The target is a reverse transcriptase RNase H-like domain-containing protein from Austropuccinia psidii MF-1, possibly just one domain of it: MTEERSKAYEELINSLKNAPFLLIPGWKLPFKLYIDACGEGLGAALHQTQIINDKPVEGLIFFISRQIKPTEARYGASQMECLCLVWALEKLHCYLDETVFDVITDCNAGKSLLNMKAPNRHMLRWQIAIQKFRGNMTIVHKSGNIHKNANGLCRWSLANTPDNPA

The starting design is a 92-residue minibinder: SSEDEERYNELLEDIQMLIMRLDKRGGEKKEMLEEAAEETREIIKDASPKVKQGLLKWFQANVAYAKKNGLQKIDPMYPELQKEVVKVLEEQ

Predicted complex (target, then binder):
């Protein structure tokens, strides 16, 4: 375990202990799922915009992260984003099943995965895993400059989530 | 320690997913609160005192924030489930 990984874990624990206060899910409202992947890990943050004190407030419902496995280290950027999407949908299906949501990403890999005609066995498993969300999910590409607040999710840092509720 | 940090994250996720499943499923309030309490005790039974203290602080902060900002209006049962988790953690 590297010094950087130990520091990342400590920052996550401290962030959760002093954390941004989480929104309560509004089950009739759409969600936003921010995903981010890098060579070190996967991250996802579930957000929702709610009306609080007569103002729209986008805030955090919950976030998840994990380190990549050794077998995953060989993946390219597009494969890592696909893995992140599959993993996030599987982990957060309790929130996302039968809801409407956008997946916010700086990569088009998820759209390509949905529409891939001749996937190999590995990609087919991922395609199947996300197909059930096809009717309720919209994958939205945001450029890296605009998506800057989500960049830290793959490193287990809450500091890069968009906001605490005001 | 790093073991406590990893365990804390695992148990926080487990408890949050429990509350979510119960809230989304719905049902009788009394039964939902009893199930939340029973399952939370199972989730935390082998957790260290430091991990339990961290979980307690986290859920207390979120209960307080939700009340201060009137978030129970969005879903009144969700904070009741969170409060039940706090009660179980306080028993430790």
């Amino acid at each position: 375990m590297t010094e950087e990984r130990s520091k990342a874990y400590e920052e996550l624990i401290n962030s959760l202990k002093n954390a941004p206060f989480l929104l309560i899910p509004g089950w009739k409202l759409p969600f936003k799922l921010y995903i981010d992947a890098c060579g070190e890990g996967l991250g996802a943050a579930l957000h929702q915009t709610q009306i609080i004190n007569d103002k729209p407030v986008e805030g955090l419902i919950f976030f998840i992260s994990r380190q990549i496995k050794p077998t995953e280290a060989r993946y390219g950027a597009s494969q890592m984003e696909c893995l992140c999407l599959v993993w996030a949908l599987e982990k957060l299906h309790c929130y996302l099943d039968e809801t409407v949501f956008d997946v916010i990403t700086d990569c088009n890999a998820g759209k390509s995965l949905l529409n891939m005609k001749a996937p190999n066995r590995h990609m087919l498993r991922w395609q199947i895993a996300i197909q059930k969300f096809r009717g309720n999910m919209t994958i939205v590409h945001k450029s890296g400059n605009i998506h800057k607040n989500a960049n830290g999710l793959c490193r287990w840092s809450l500091a890069n989530t968009p906001d605490n509720p005001a | 320690s790093s073991e406590d940090e990893e365990r804390y994250n695992e148990l926080l996720e487990d408890i949050q997913m429990l509350i979510m499943r119960l809230d989304k499923r719905g049902g009788e309030k009394k039964e939902m609160l009893e199930e939340a309490a029973e399952e939370t005790r199972e989730i935390i039974k082998d957790a260290s005192p430091k991990v339990k203290q961290g979980l307690l602080k986290w859920f207390q902060a979120n209960v307080a924030y939700a009340k201060k900002n009137g978030l129970q209006k969005i879903d009144p049962m969700y904070p009741e489930l969170q409060k039940e988790v706090v009660k179980v953690l306080e028993e430790q």

The site is largely nonpolar. The binder's first helix lies against target W27, F62, C94 and Y95, while its third and fourth helices and their connecting loop cover target F21 to P25, Q50 and I52. All structures and binding changes here are computed predictions, not laboratory observations.

Problem: Binder loop residue L71 rests against target L23, I24 and I52. What does L to V at position 71 do?

Solution: It is predicted to weaken binding greatly and is dropped. No reliable bound arrangement emerges; valine may be too short to reach this nonpolar cluster.

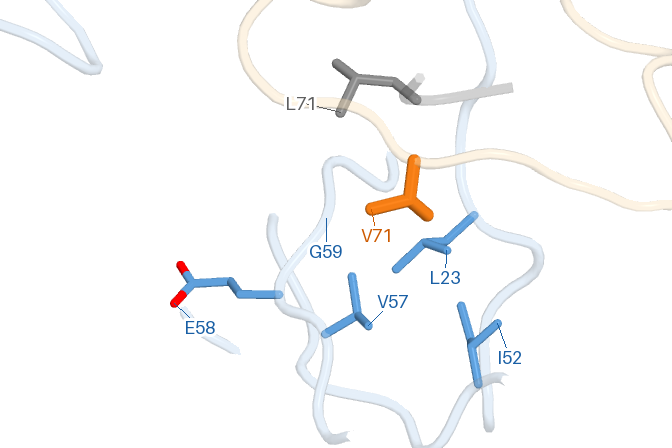
L to V at position 71 near target L23 and I52, with the old side chain overlaid in gray, the new one orange and target residues blue. Here and below, any dashes link polar atoms that lie close in one sampled model; the text follows the consensus of the predictions, so the two can differ.

Problem: Binder E13, in helix 1, contacts target F62, and binder N69, in helix 3, grazes target I52. How do E to D at position 13 and N to L at position 69 fare together?

Solution: The mutant ranks far lower and is set aside. Its placement is uncertain. Aspartate keeps the charge but may lack the reach, though either edit could be responsible.

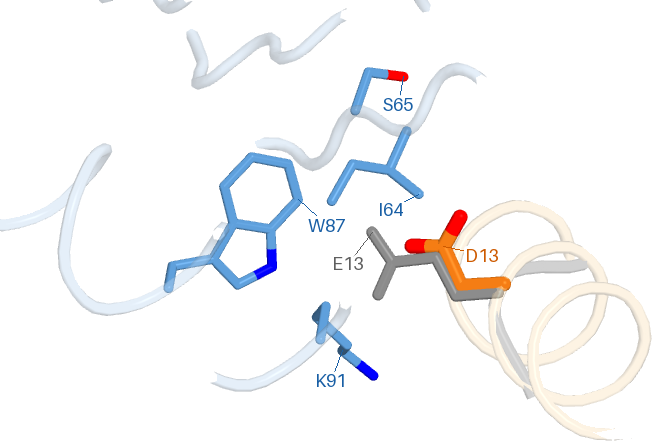
E to D at position 13, overlaid near target I64, W87 and K91.

Problem: Binder R21, in helix 1, leans on target C94. What follows from R to V at position 21?

Solution: Predicted binding is about unchanged, so arginine stays. The binder shifts and valine meets target Y95, perhaps trading one contact for a comparable one.

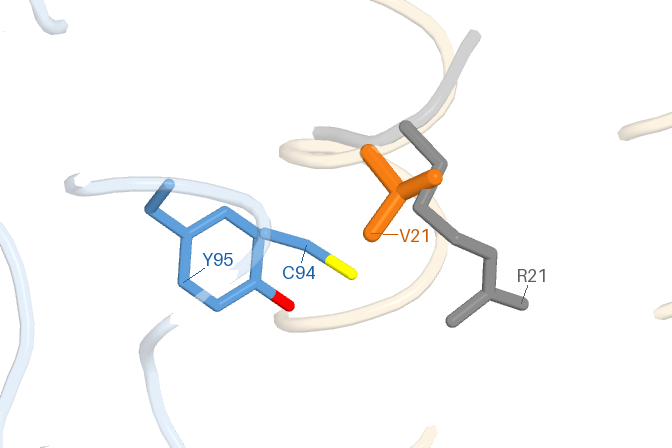
R to V at position 21, with target C94 and Y95.

Problem: Binder Y65, in helix 3, lies against target F21. What about Y to L at position 65?

Solution: A large predicted loss rules it out. The complex is not modelled reliably, but leucine may be a poor substitute for a broad ring against phenylalanine.

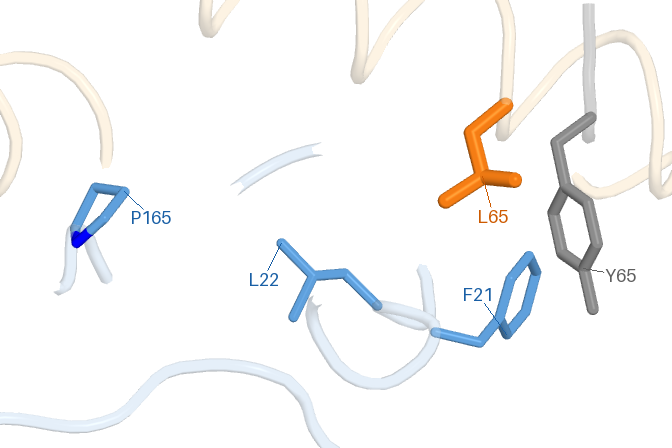
Y to L at position 65, with target F21 and L22.

Problem: Binder Y8, in helix 1, has no lasting target contact, while P79, in helix 4, touches target I24. What do Y to L at position 8 and P to W at position 79 do?

Solution: The pair is computed to be unfavorable and is not kept. No clear docking results. Tryptophan might crowd target I24, but the edits are not tested separately.

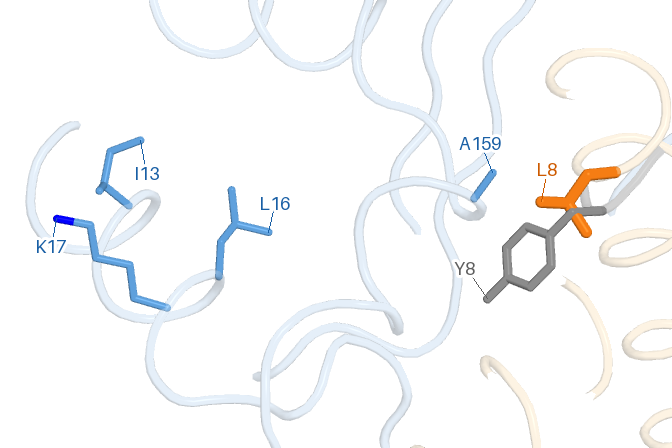
Y to L at position 8, with target I13, L16 and K17.

Problem: In binder helix 3, N62 hydrogen-bonds to the target's L22 backbone and Y65 contacts target F21. How do N to M at position 62 and Y to F at position 65 fare?

Solution: The mutant is predicted to bind far more weakly and is dropped. Its contacts are uncertain. Methionine cannot replace the amide's hydrogen bond and phenylalanine lacks the hydroxyl; either loss could matter.

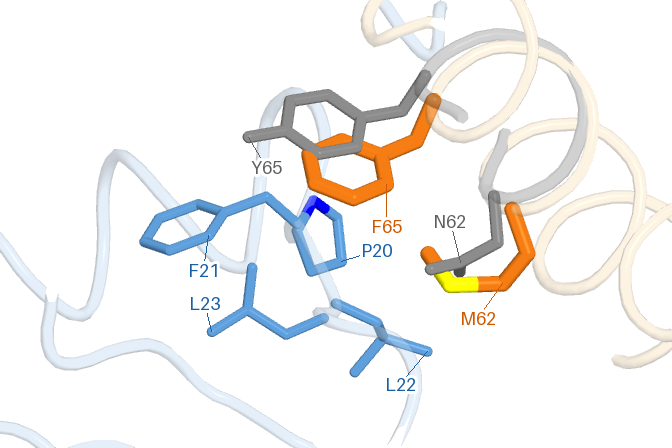
N to M at position 62 and Y to F at position 65, overlaid near target F21 and L22.

Problem: Binder Y78, in helix 4, covers target I24 and P25. What does Y to H at position 78 do?

Solution: It ranks far lower, so tyrosine remains. The binder has no dependable placement; a smaller, more polar ring probably covers these nonpolar residues less well.

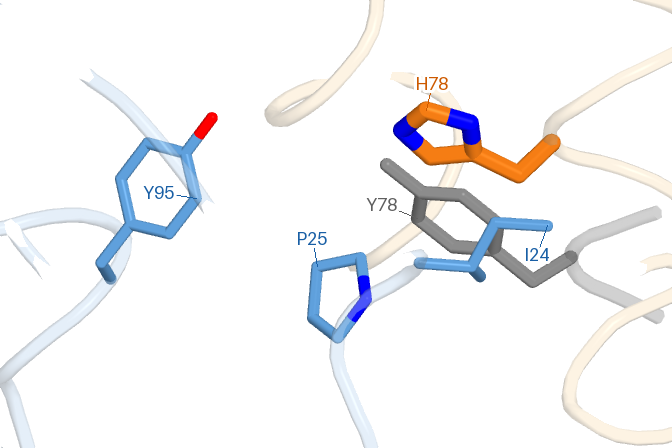
Y to H at position 78, with target I24, P25 and Y95.

Problem: Binder loop residue D75 only brushes target I24, P25 and W27. What about D to Q at position 75?

Solution: It is computed to be strongly unfavorable and is discarded. No trustworthy complex emerges, and the slight original contacts do not explain the loss.

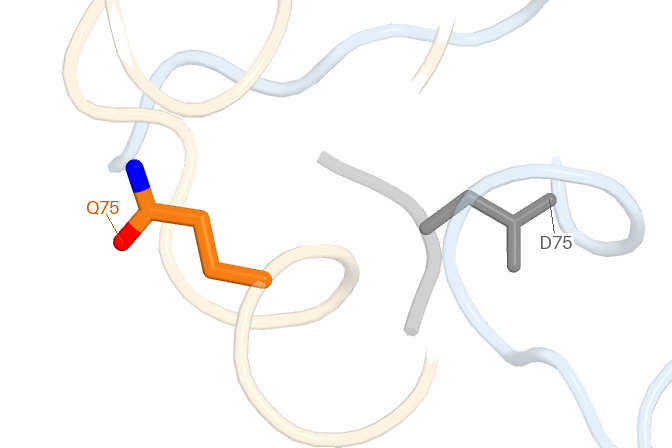
D to Q at position 75, overlaid, with no target residue near enough to draw.

Problem: In binder helix 1, E5 has no consistent target partner and R21 touches target C94. What follows from E to R at position 5 with R to M at position 21?

Solution: The pair is predicted to strengthen binding and becomes the best design so far. The binder shifts: its R5 meets target A159 and N160, and its M21 meets target Y95. Binder N9 also gains a hydrogen bond to the target's N160 backbone, and binder I74 reaches target I24. Flexible, nonpolar methionine plausibly suits the tyrosine ring, but neither edit can be credited alone.

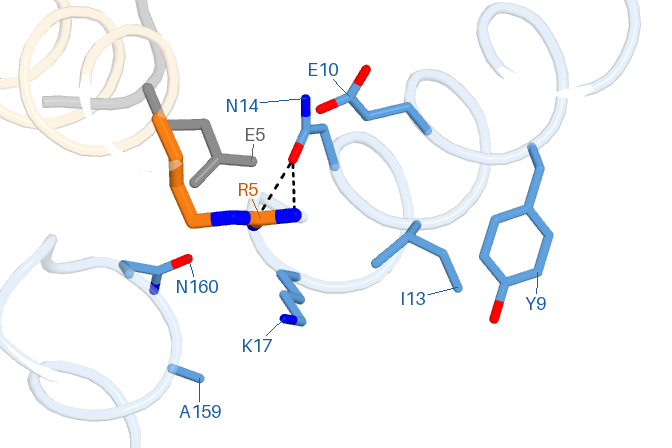
E to R at position 5, with target E10, A159 and N160.

Problem: Binder E31, in helix 2, makes no regular target contact, and binder N62 now rests on target F21. How do E to A at position 31 and N to Q at position 62 fare?

Solution: They bring a predicted gain, and both carry forward. Binder Q62 keeps the contact with target F21 and hydrogen-bonds to the target backbone at P20 and L22, although binder R5 and N9 leave target N160. Glutamine's longer reach is a plausible cause, but binder A31, still off the interface, could help by favoring a helix.

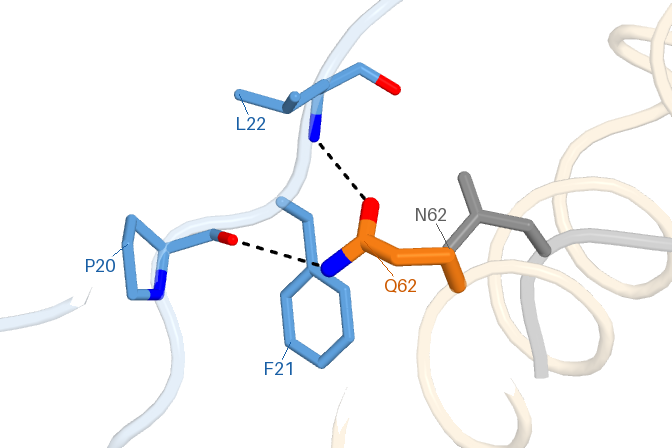
N to Q at position 62, with target P20, F21 and L22.

Problem: In binder helix 1, L12 now touches target L158. Binder K24 lies against target W27 and Y95 and hydrogen-bonds to the target backbone at C94, Y95 and D97. What do L to A at position 12 and K to R at position 24 do?

Solution: The mutant ranks lower and is not kept. Alanine loses the contact with target L158, and arginine, still against target W27, exchanges the backbone bonds for a salt bridge with target E98. Either change may be costly.

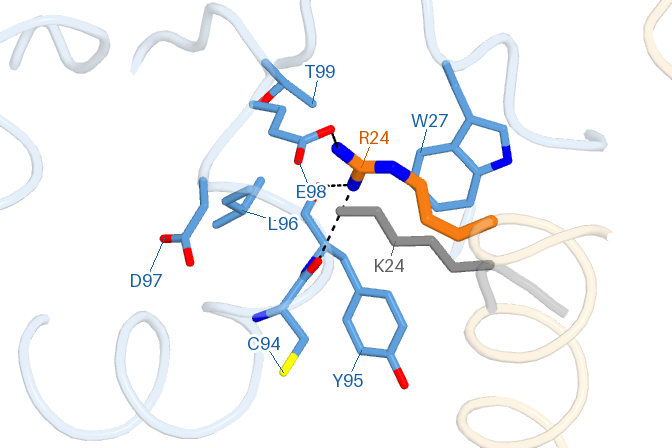
K to R at position 24, with target W27, Y95 and E98.

Problem: Binder K24 has those same ring contacts and backbone bonds. What about K to L at position 24 alone?

Solution: It is predicted to weaken binding sharply, so lysine stays. The bound arrangement is unresolved. Leucine's side chain cannot donate hydrogen bonds to backbone carbonyls, which likely matters here.

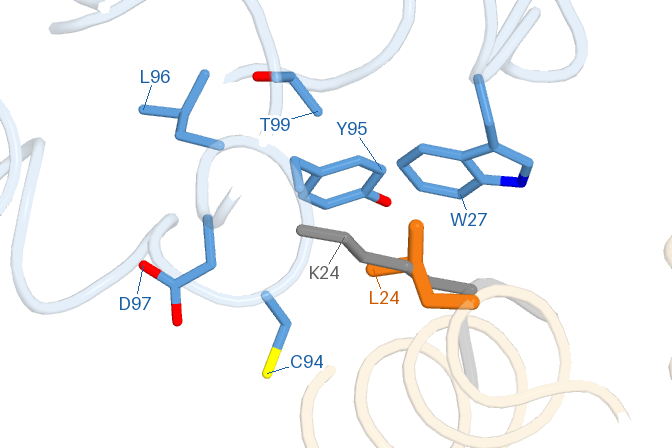
K to L at position 24, with target W27, C94, Y95 and D97.

Problem: Binder N9, in helix 1, currently hydrogen-bonds to target S157. What does N to F at position 9 do?

Solution: The mutant ranks about level and is not adopted. The binder shifts, phenylalanine meets target W156, and binder L12 leaves target L158. The new aromatic contact may merely offset what is lost.

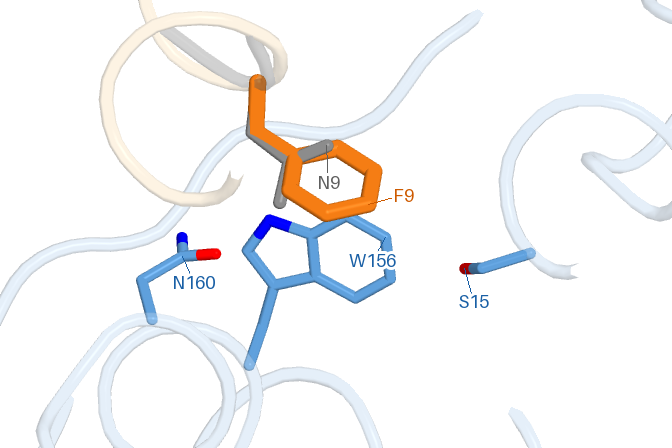
N to F at position 9, overlaid near target W156 and N160.

Problem: Binder D23, in helix 1, hydrogen-bonds to target W27. What follows from D to S at position 23?

Solution: The mutant is predicted to bind more tightly and becomes the best design so far. Serine keeps the bond, while binder L12 loses target L158, so contacts alone do not explain the gain. A neutral hydroxyl may cost less than a carboxylate to withdraw from water.

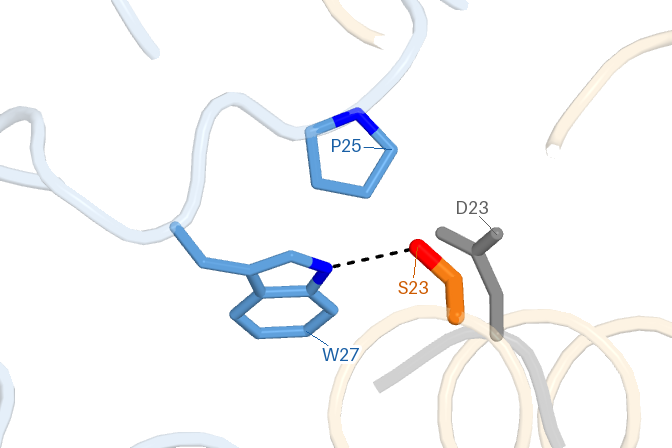
D to S at position 23, with target P25 and W27.

Problem: Binder Q62 touches target F21 and bonds to the backbone on either side, while binder loop residue I74 contacts target I24 and Q50. How do Q to T at position 62 and I to Y at position 74 fare?

Solution: The predicted loss is large, and neither is kept. Tyrosine contacts target L29 and Q50 and hydrogen-bonds to the target's I51 backbone, but threonine finds no stable partner. It is probably too short, though tyrosine's departure from target I24 may contribute.

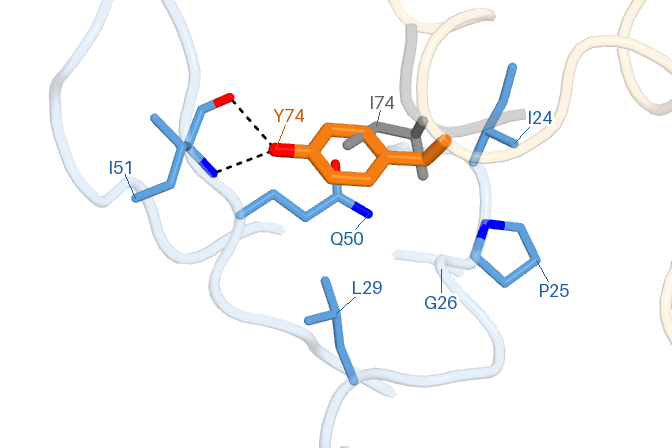
I to Y at position 74, with target I24, L29, Q50 and I51.

Problem: Binder loop residue Q72 skims target I24, and binder Y78 covers target I24 and P25. What do Q to E at position 72 and Y to R at position 78 do?

Solution: The pair is computed to be highly unfavorable and is dropped. New contacts cannot be assigned reliably. Losing the ring, or adding charges beside a nonpolar patch, could explain it.

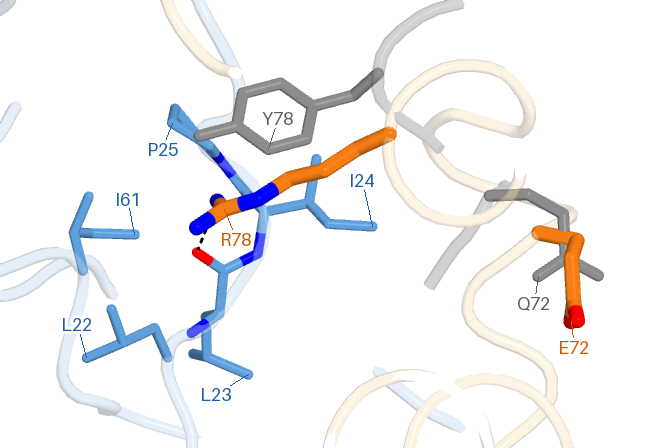
Q to E at position 72 and Y to R at position 78, with target I24 and P25.

Problem: Binder K24 bonds to the target backbone around Y95, and binder I74 contacts target I24 and Q50. What about K to L at position 24 with I to E at position 74?

Solution: The mutant ranks far lower and is set aside. It docks differently: leucine meets target Q67, while glutamate forms salt bridges with target R66 and K91 and a hydrogen bond with target W87. These apparently cannot replace the original interface.

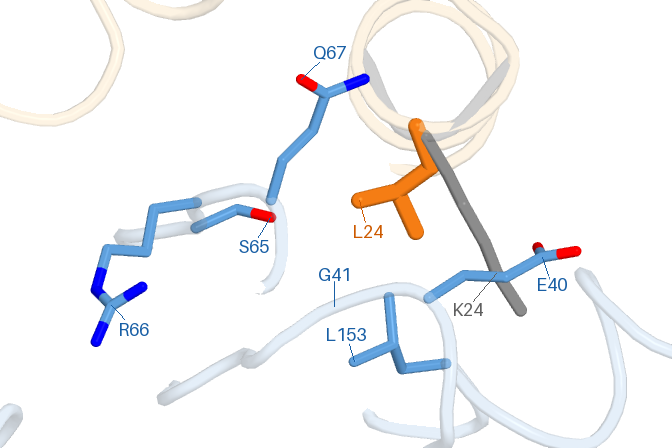
K to L at position 24, overlaid near target R66 and Q67.

The best design overall is predicted to bind far more tightly than the start. It carries E to R at position 5, R to M at position 21, D to S at position 23, E to A at position 31 and N to Q at position 62: SSEDRERYNELLEDIQMLIMMLSKRGGEKKAMLEEAAEETREIIKDASPKVKQGLLKWFQAQVAYAKKNGLQKIDPMYPELQKEVVKVLEEQ

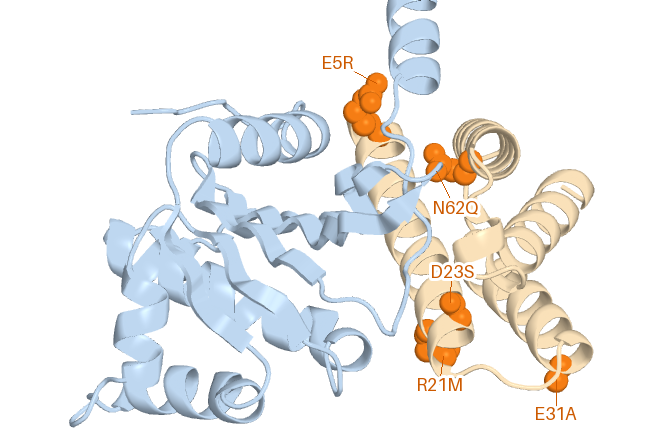
The final complex, with the target pale blue, the binder pale orange and side chains that differ from the start as orange spheres.

For this target, the predictions favor nonpolar packing combined with hydrogen bonds to exposed backbone. In binder helix 1, that means lysine at 24 for the target backbone at C94, Y95 and D97, and small, neutral serine at 23 for target W27. Binder methionines at 17, 20 and 21 gather around target Y95, and binder E13 reaches target F62 and K91, though their individual contributions are not isolated.

Along target P20 to P25, the favored binder has glutamine's long amide at 62, tyrosine rings at 65 and 78, and nonpolar L71, I74 and P79. The predictions disfavor smaller side chains at binder positions 65, 71 and 78, replacing binder D75 with glutamine despite its slight contact, and giving up the backbone bonds of binder K24, even when new salt bridges appear.